User: The target is a DNA-binding protein from Niallia, possibly one domain of it: MEFNLRGRKALEDFFSTEILGAAETRELLDVSKQRMGQLKESGRLVPIKVLPRENLFVREEVLKLKVELAEIRKTKGTGPKK

The starting minibinder is: SEEEEEFAEIPIEGEEEVEKSKYGDFAFLVEGEDDDLMLNVRMGEKSPEAFEEAKRELREELKKEKGKFRVRAYPLNSPKFADELMAILKR

Computed backbone of the complex, before any changes:
């Protein structure tokens, strides 16, 4: 995937859409704050930036996790074990 | 030593950070005169060759442009990228 963007508005739009805060990430994943903390602690969800009161995530990485979590729910709590 | 013709190549700040990231996803943040901003993002399987090609493409595009540009490269997952993008948009 490639972006070739020009102009302040285009960069603003990129930041708004491709870089997510914690709340946006929770909404996209449909998880609680507690569950998000577990995903971060386990390394399944890794922020690209940690600010004093905000974590930032890449939308594409969050979408990949969303698909993975949906697969787990379909199989009713089966986590891959080897 | 011979005096070679120097092409006035636009310097790209931060290339070493992309190299240290083993050429993962990266971005070029370009700042020109009069709030002329560009952002080029490359995601997916990347390599030293892909980075070199992306640099060459950007430099060729900027040669067609008027004015001076400051070019910075970042790994996409770098806190510095997030910080700088936020700072520029705040201005």

How does it sit?

Advisor: Binder strand 36–43 pairs with the target's first strand, while its last helix covers target L11, F14 and F15. Binder carboxylates form salt bridges with target R6, R8 and K49. All structures and outcomes here are computed, with nothing measured experimentally.

User: What about the binder mutations K22G, N40R, M43L and A82I? K22 has no steady contact; N40 touches target N4, M43 target M1, F3 and E60, and A82 target K49.

Advisor: This variant ranks higher and becomes the running best, the base for further mutations. I82 reaches target I19 and I48, R40 keeps N4, and L43 loses F3. Hydrophobic burial at 82 may help, though no mutation is isolated.

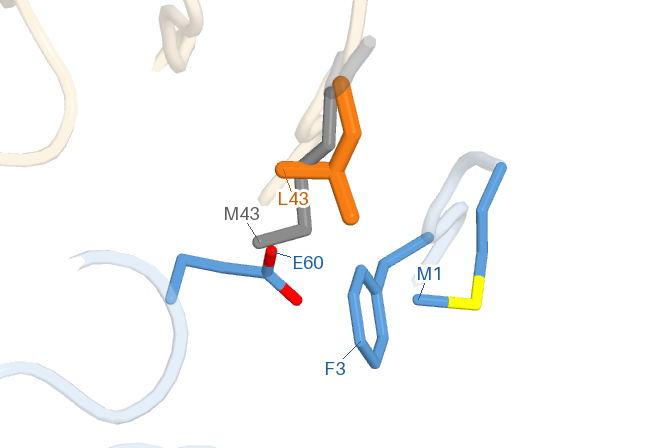
M43L (old gray, new orange) by target M1, F3 and E60 (blue), with the old binder overlaid on the new pose. Throughout, dashed lines are the polar contacts of just the one model drawn; the text goes by what most predictions agree on, which may be fewer bonds.

User: And R40M, L76V, L85Y and I88V? The old residues respectively contact target N4; V58 and E60; L11, F14 and F15; and R8.

Advisor: Computed binding goes down. Y85 hydrogen-bonds to the backbone of target L11, but M40 and V76 hardly reach the target, suggesting lost packing.

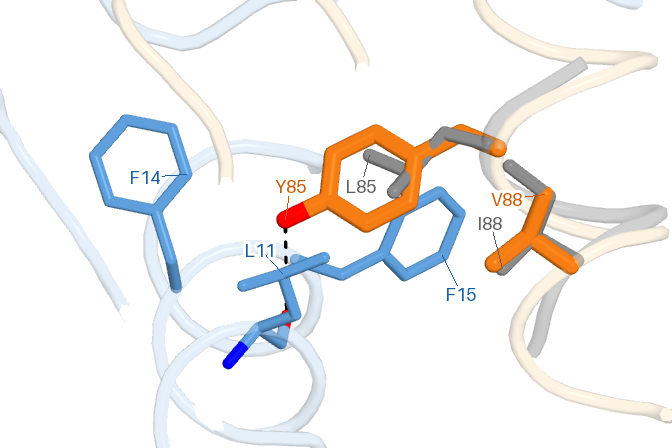
L85Y and I88V beside target L11, F14 and F15.

User: M38 and E65 contact target R6, and P79 target I48. What of M38I, E65S and P79E?

Advisor: The rank is about unchanged, so the running best stays. I38 and S65 still contact target R6, and E79 bridges to target K49, without evident net benefit.

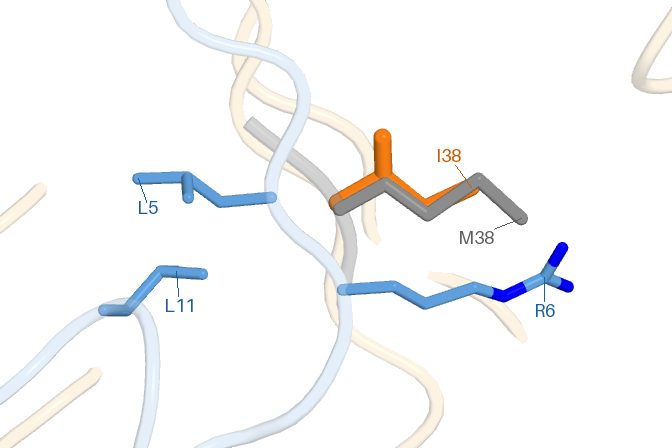
M38I near target L5, R6 and L11.

User: How about M38L, R40N, L43M and N77K, at positions touching target R6, N4, M1/E60 and E61?

Advisor: The variant ranks lower. N40 gains hydrogen bonds and K77 bridges to target E61, but K77 also approaches target K64, where repulsion may offset the gains.

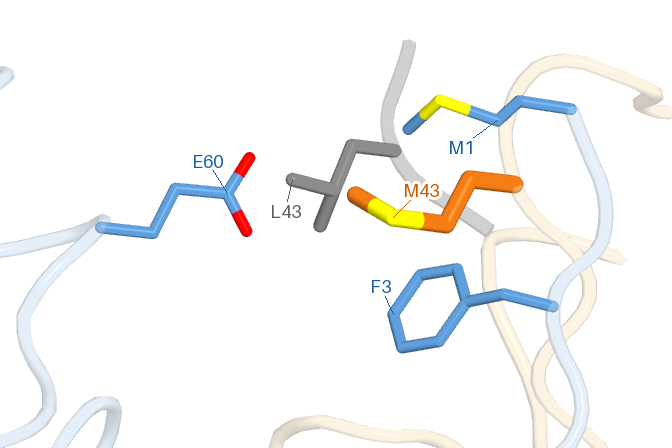
L43M with target M1, F3 and E60.

User: D25 bridges to target K64, L37 rests against target R8 and L11, and P79 against target I48. What do D25E, L37F and P79K do?

Advisor: Predicted binding weakens. E25 and K79 keep their partners, while F37 loses target R8. An aromatic ring may fit poorly there.

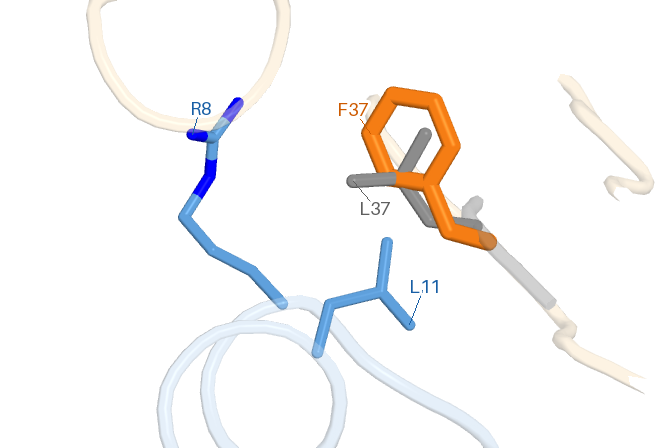
L37F beside target R8 and L11.

User: And L39Q, D83R, M86E and L89Y? D83 bridges to target K49; the others together cover target L5, L11, F14 and F15.

Advisor: This ranks far lower, with no reliable binding arrangement. Polar groups on a hydrophobic patch and arginine facing lysine are plausible causes.

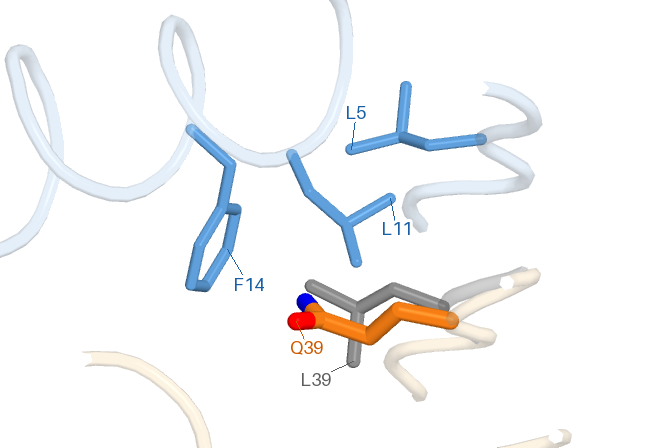
L39Q overlaid on the earlier pose, near target L5, L11 and F14.

User: What about D25Y, R40Q, D83A and L89F? Their current target partners include K64, N4, K49 and F15, respectively.

Advisor: The variant is inferior by the score. The salt bridges to target K64 and K49 disappear, as do backbone hydrogen bonds to target R8 and M1. These losses probably add up.

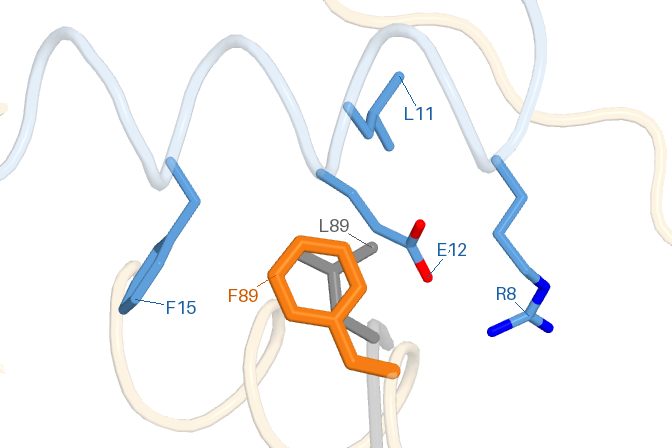
L89F among target R8, L11, E12 and F15.

User: Suppose M38I and E65S, both at target R6, come with R91V, where the arginine only grazes target R8?

Advisor: Computed binding goes up, giving a new running best. V91 lies against target F15, I38 and S65 retain target R6, and binder E61 now bridges to it. The same pair was neutral alongside P79E, which hints at a benefit from valine extending the hydrophobic contact.

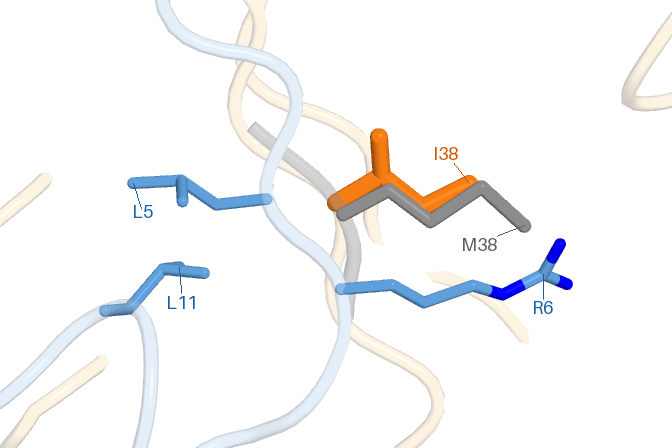
M38I beside target L5, R6 and L11.

User: How do D25H, L37M and L85F fare? The old residues contact target K64, R8/L11 and F14/F15.

Advisor: They rank far lower. H25 bonds to target E61 and F85 adds target L11, but M37 scarcely makes contact and binder D35 loses target R8. That end of the strand may loosen.

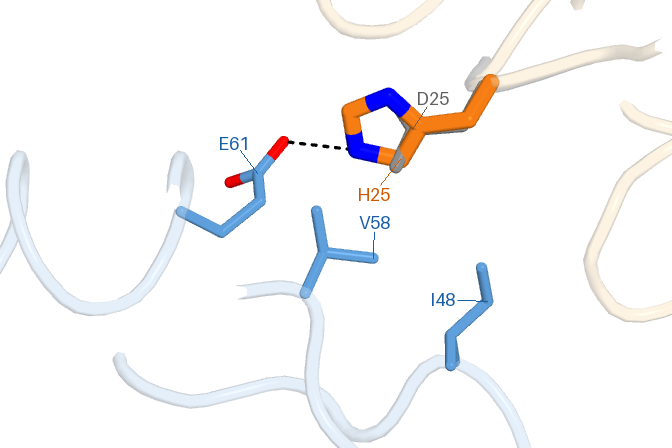
D25H near target I48, V58 and E61, with the old binder overlaid on the new pose.

User: D35 bridges to target R8, L76 touches target V58 and E60, and M86 target F15, K49 and L56. What of D35S, L76D and M86F?

Advisor: Computed binding drops sharply, and the binder cannot be placed confidently. Removing a salt bridge and putting a carboxylate near target E60 could both contribute.

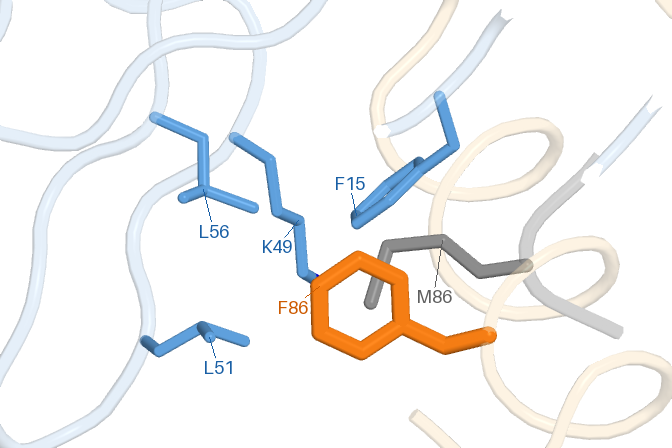
M86F with target F15, K49, L51 and L56.

User: And I38V, R40S and L85N? I38 touches target R6, R40 skims target F3 and N4, and L85 covers target F14 and F15.

Advisor: This is far inferior by the score, without a dependable pose. Polar asparagine seems ill suited to those rings, though the other mutations may matter.

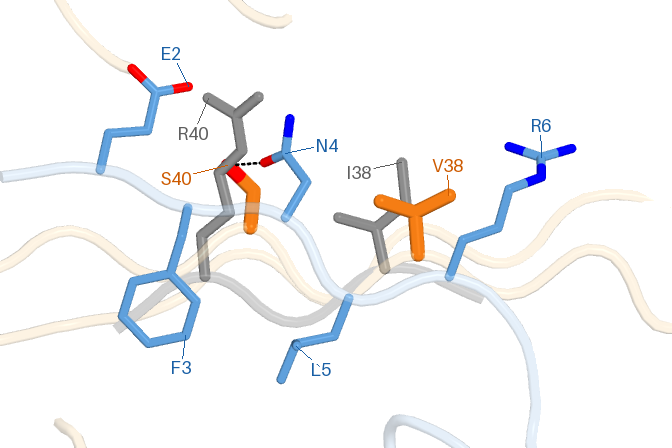
I38V and R40S along target E2 through R6.

User: What about L43Y, E61R and L85I? L43 contacts target M1 and E60, binder E61 target R6, and L85 target F14 and F15.

Advisor: The variant is predicted to bind much more weakly. Y43 trades its backbone bond with target M1 for contact with target E18, R61 has no steady partner, and I85 loses target F15. Disrupted strand pairing and repulsion from target R6 may be responsible.

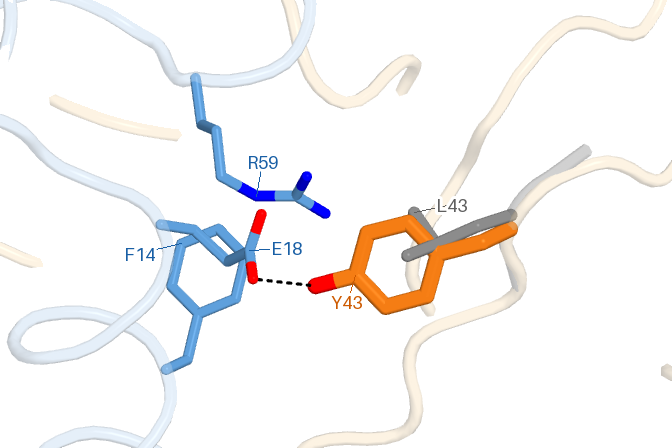
L43Y near target F14, E18 and R59, with the old binder overlaid on the new pose.

User: And D25S, L43M and E61P? D25 bridges to target K64 but lies near acidic target E61; the others sit as just described.

Advisor: This is superior by the score and becomes the running best. S25 hydrogen-bonds to target E60, M43 regains target F3, and the P61 backbone bonds to target R6. Relieved repulsion may help; L43M also appeared in a lower-ranked variant, so its share is uncertain.

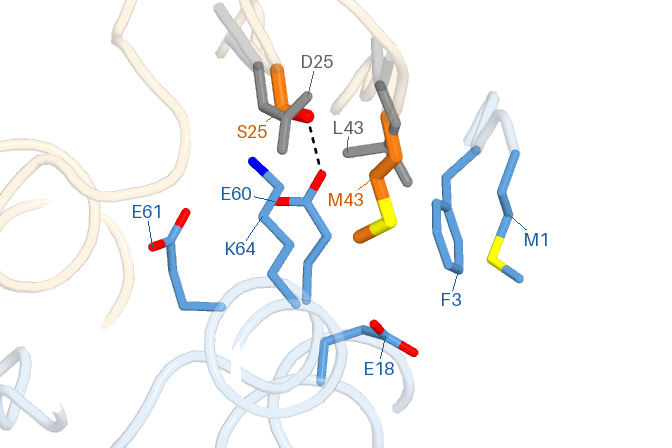
L43M and D25S with target M1, F3, E60, E61 and K64.

User: How about L37V, V41A and L89W, replacing contacts with target R8/L11, F3/F14 and L11/E12/F15?

Advisor: They rank far lower. V37 keeps its partners, but A41 loses target F14 and W89 target L11, probably leaving the hydrophobic patch less well covered.

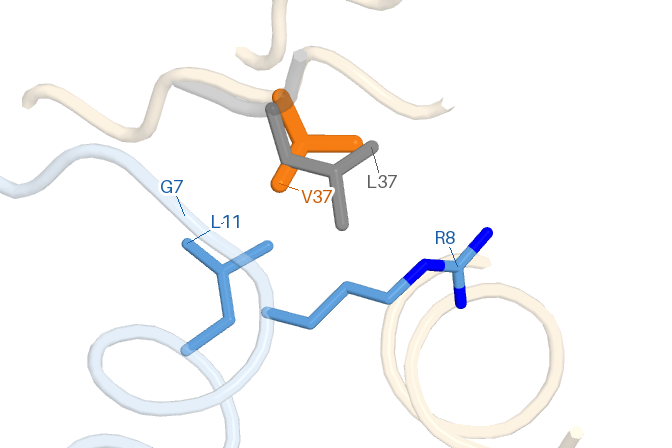
L37V beside target G7, R8 and L11.

User: What of L37F, I38A and M86I, where the old residues touch target R8/L11, R6 and F15/K49/L56?

Advisor: Computed binding falls steeply. F37 loses target R8, A38 hardly reaches target R6, and I86 keeps only target F15. Thinner packing is the likely cost.

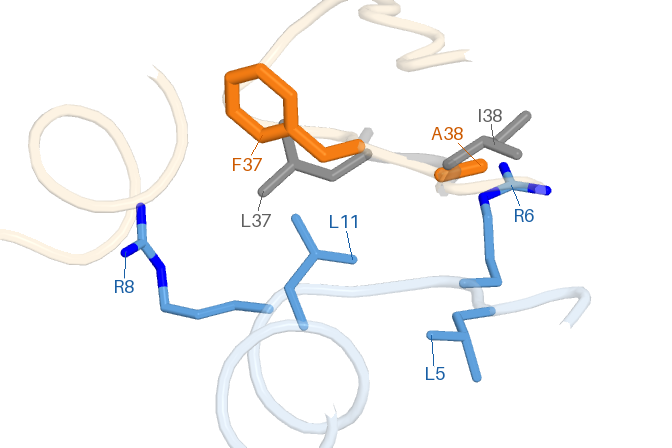
L37F and I38A near target L5, R6, R8 and L11.

User: I38 and S65 contact target R6, and L76 target V58 and E60. What do I38L, S65E and L76I do?

Advisor: The variant ranks lower. E65 restores a salt bridge to target R6, but binder P61 loses its bond there and I76 barely reaches its partners. Leucine's shape may matter at 76.

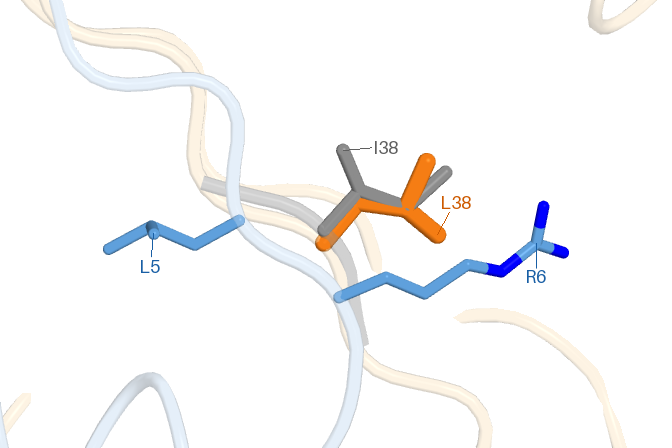
I38L beside target L5 and R6.

User: And I82M, L85M and L89I? These positions cover target I19/I48, F14/F15 and L11/E12/F15.

Advisor: Predicted binding is much weaker. M82 gains contacts, but M85 leaves both target rings for L11, which I89 loses. Hydrophobicity without the matching shape appears insufficient.

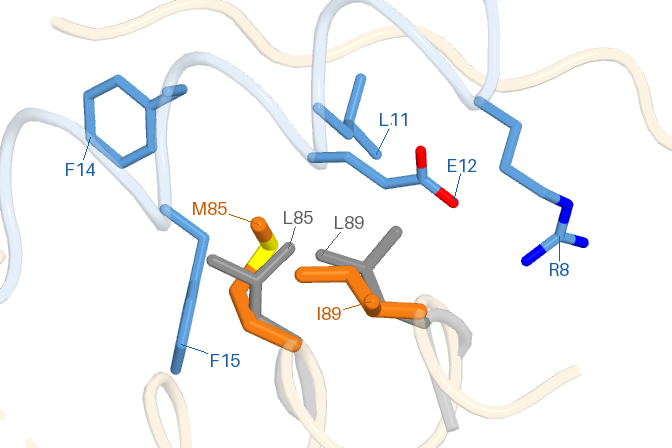
L89I and L85M among target R8, L11, E12, F14 and F15.

User: Which design is best overall?

Advisor: The one carrying K22G, D25S, M38I, N40R, E61P, E65S, A82I and R91V, with M43 restored: SEEEEEFAEIPIEGEEEVEKSGYGSFAFLVEGEDDDLILRVRMGEKSPEAFEEAKRELREPLKKSKGKFRVRAYPLNSPKFIDELMAILKV

It ranks far above the start, with a confidently predicted interface.

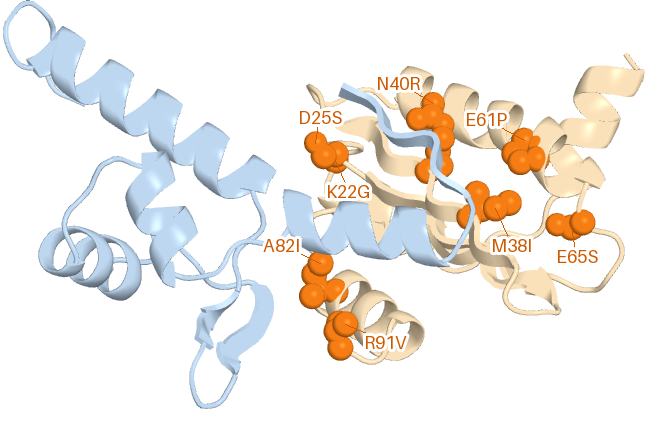
The final complex, target pale blue and binder pale orange, with changed side chains as orange spheres.

User: What does this target want from a binder?

Advisor: The predictions favor a strand whose L37, L39, V41 and M43 pair with the backbone of target G7, L5, F3 and M1 while supplying hydrophobic side chains. They also favor binder L85, M86, L89 and V91 over target L11, F14 and F15, binder I82 against target I19 and I48, and binder L76 against target V58. Around this core, binder D35, D36 and D83 meet target R8, R6 and K49, and neutral S25 faces target E60.

Because mutations came in groups, individual preferences remain inferences. The predictions disfavor polar or undersized residues in the core, aromatic replacements at binder 37, 43, 85, 86 and 89, loss of the carboxylates at 35 and 83, and even conservative swaps of the leucines at 37, 76, 85 and 89.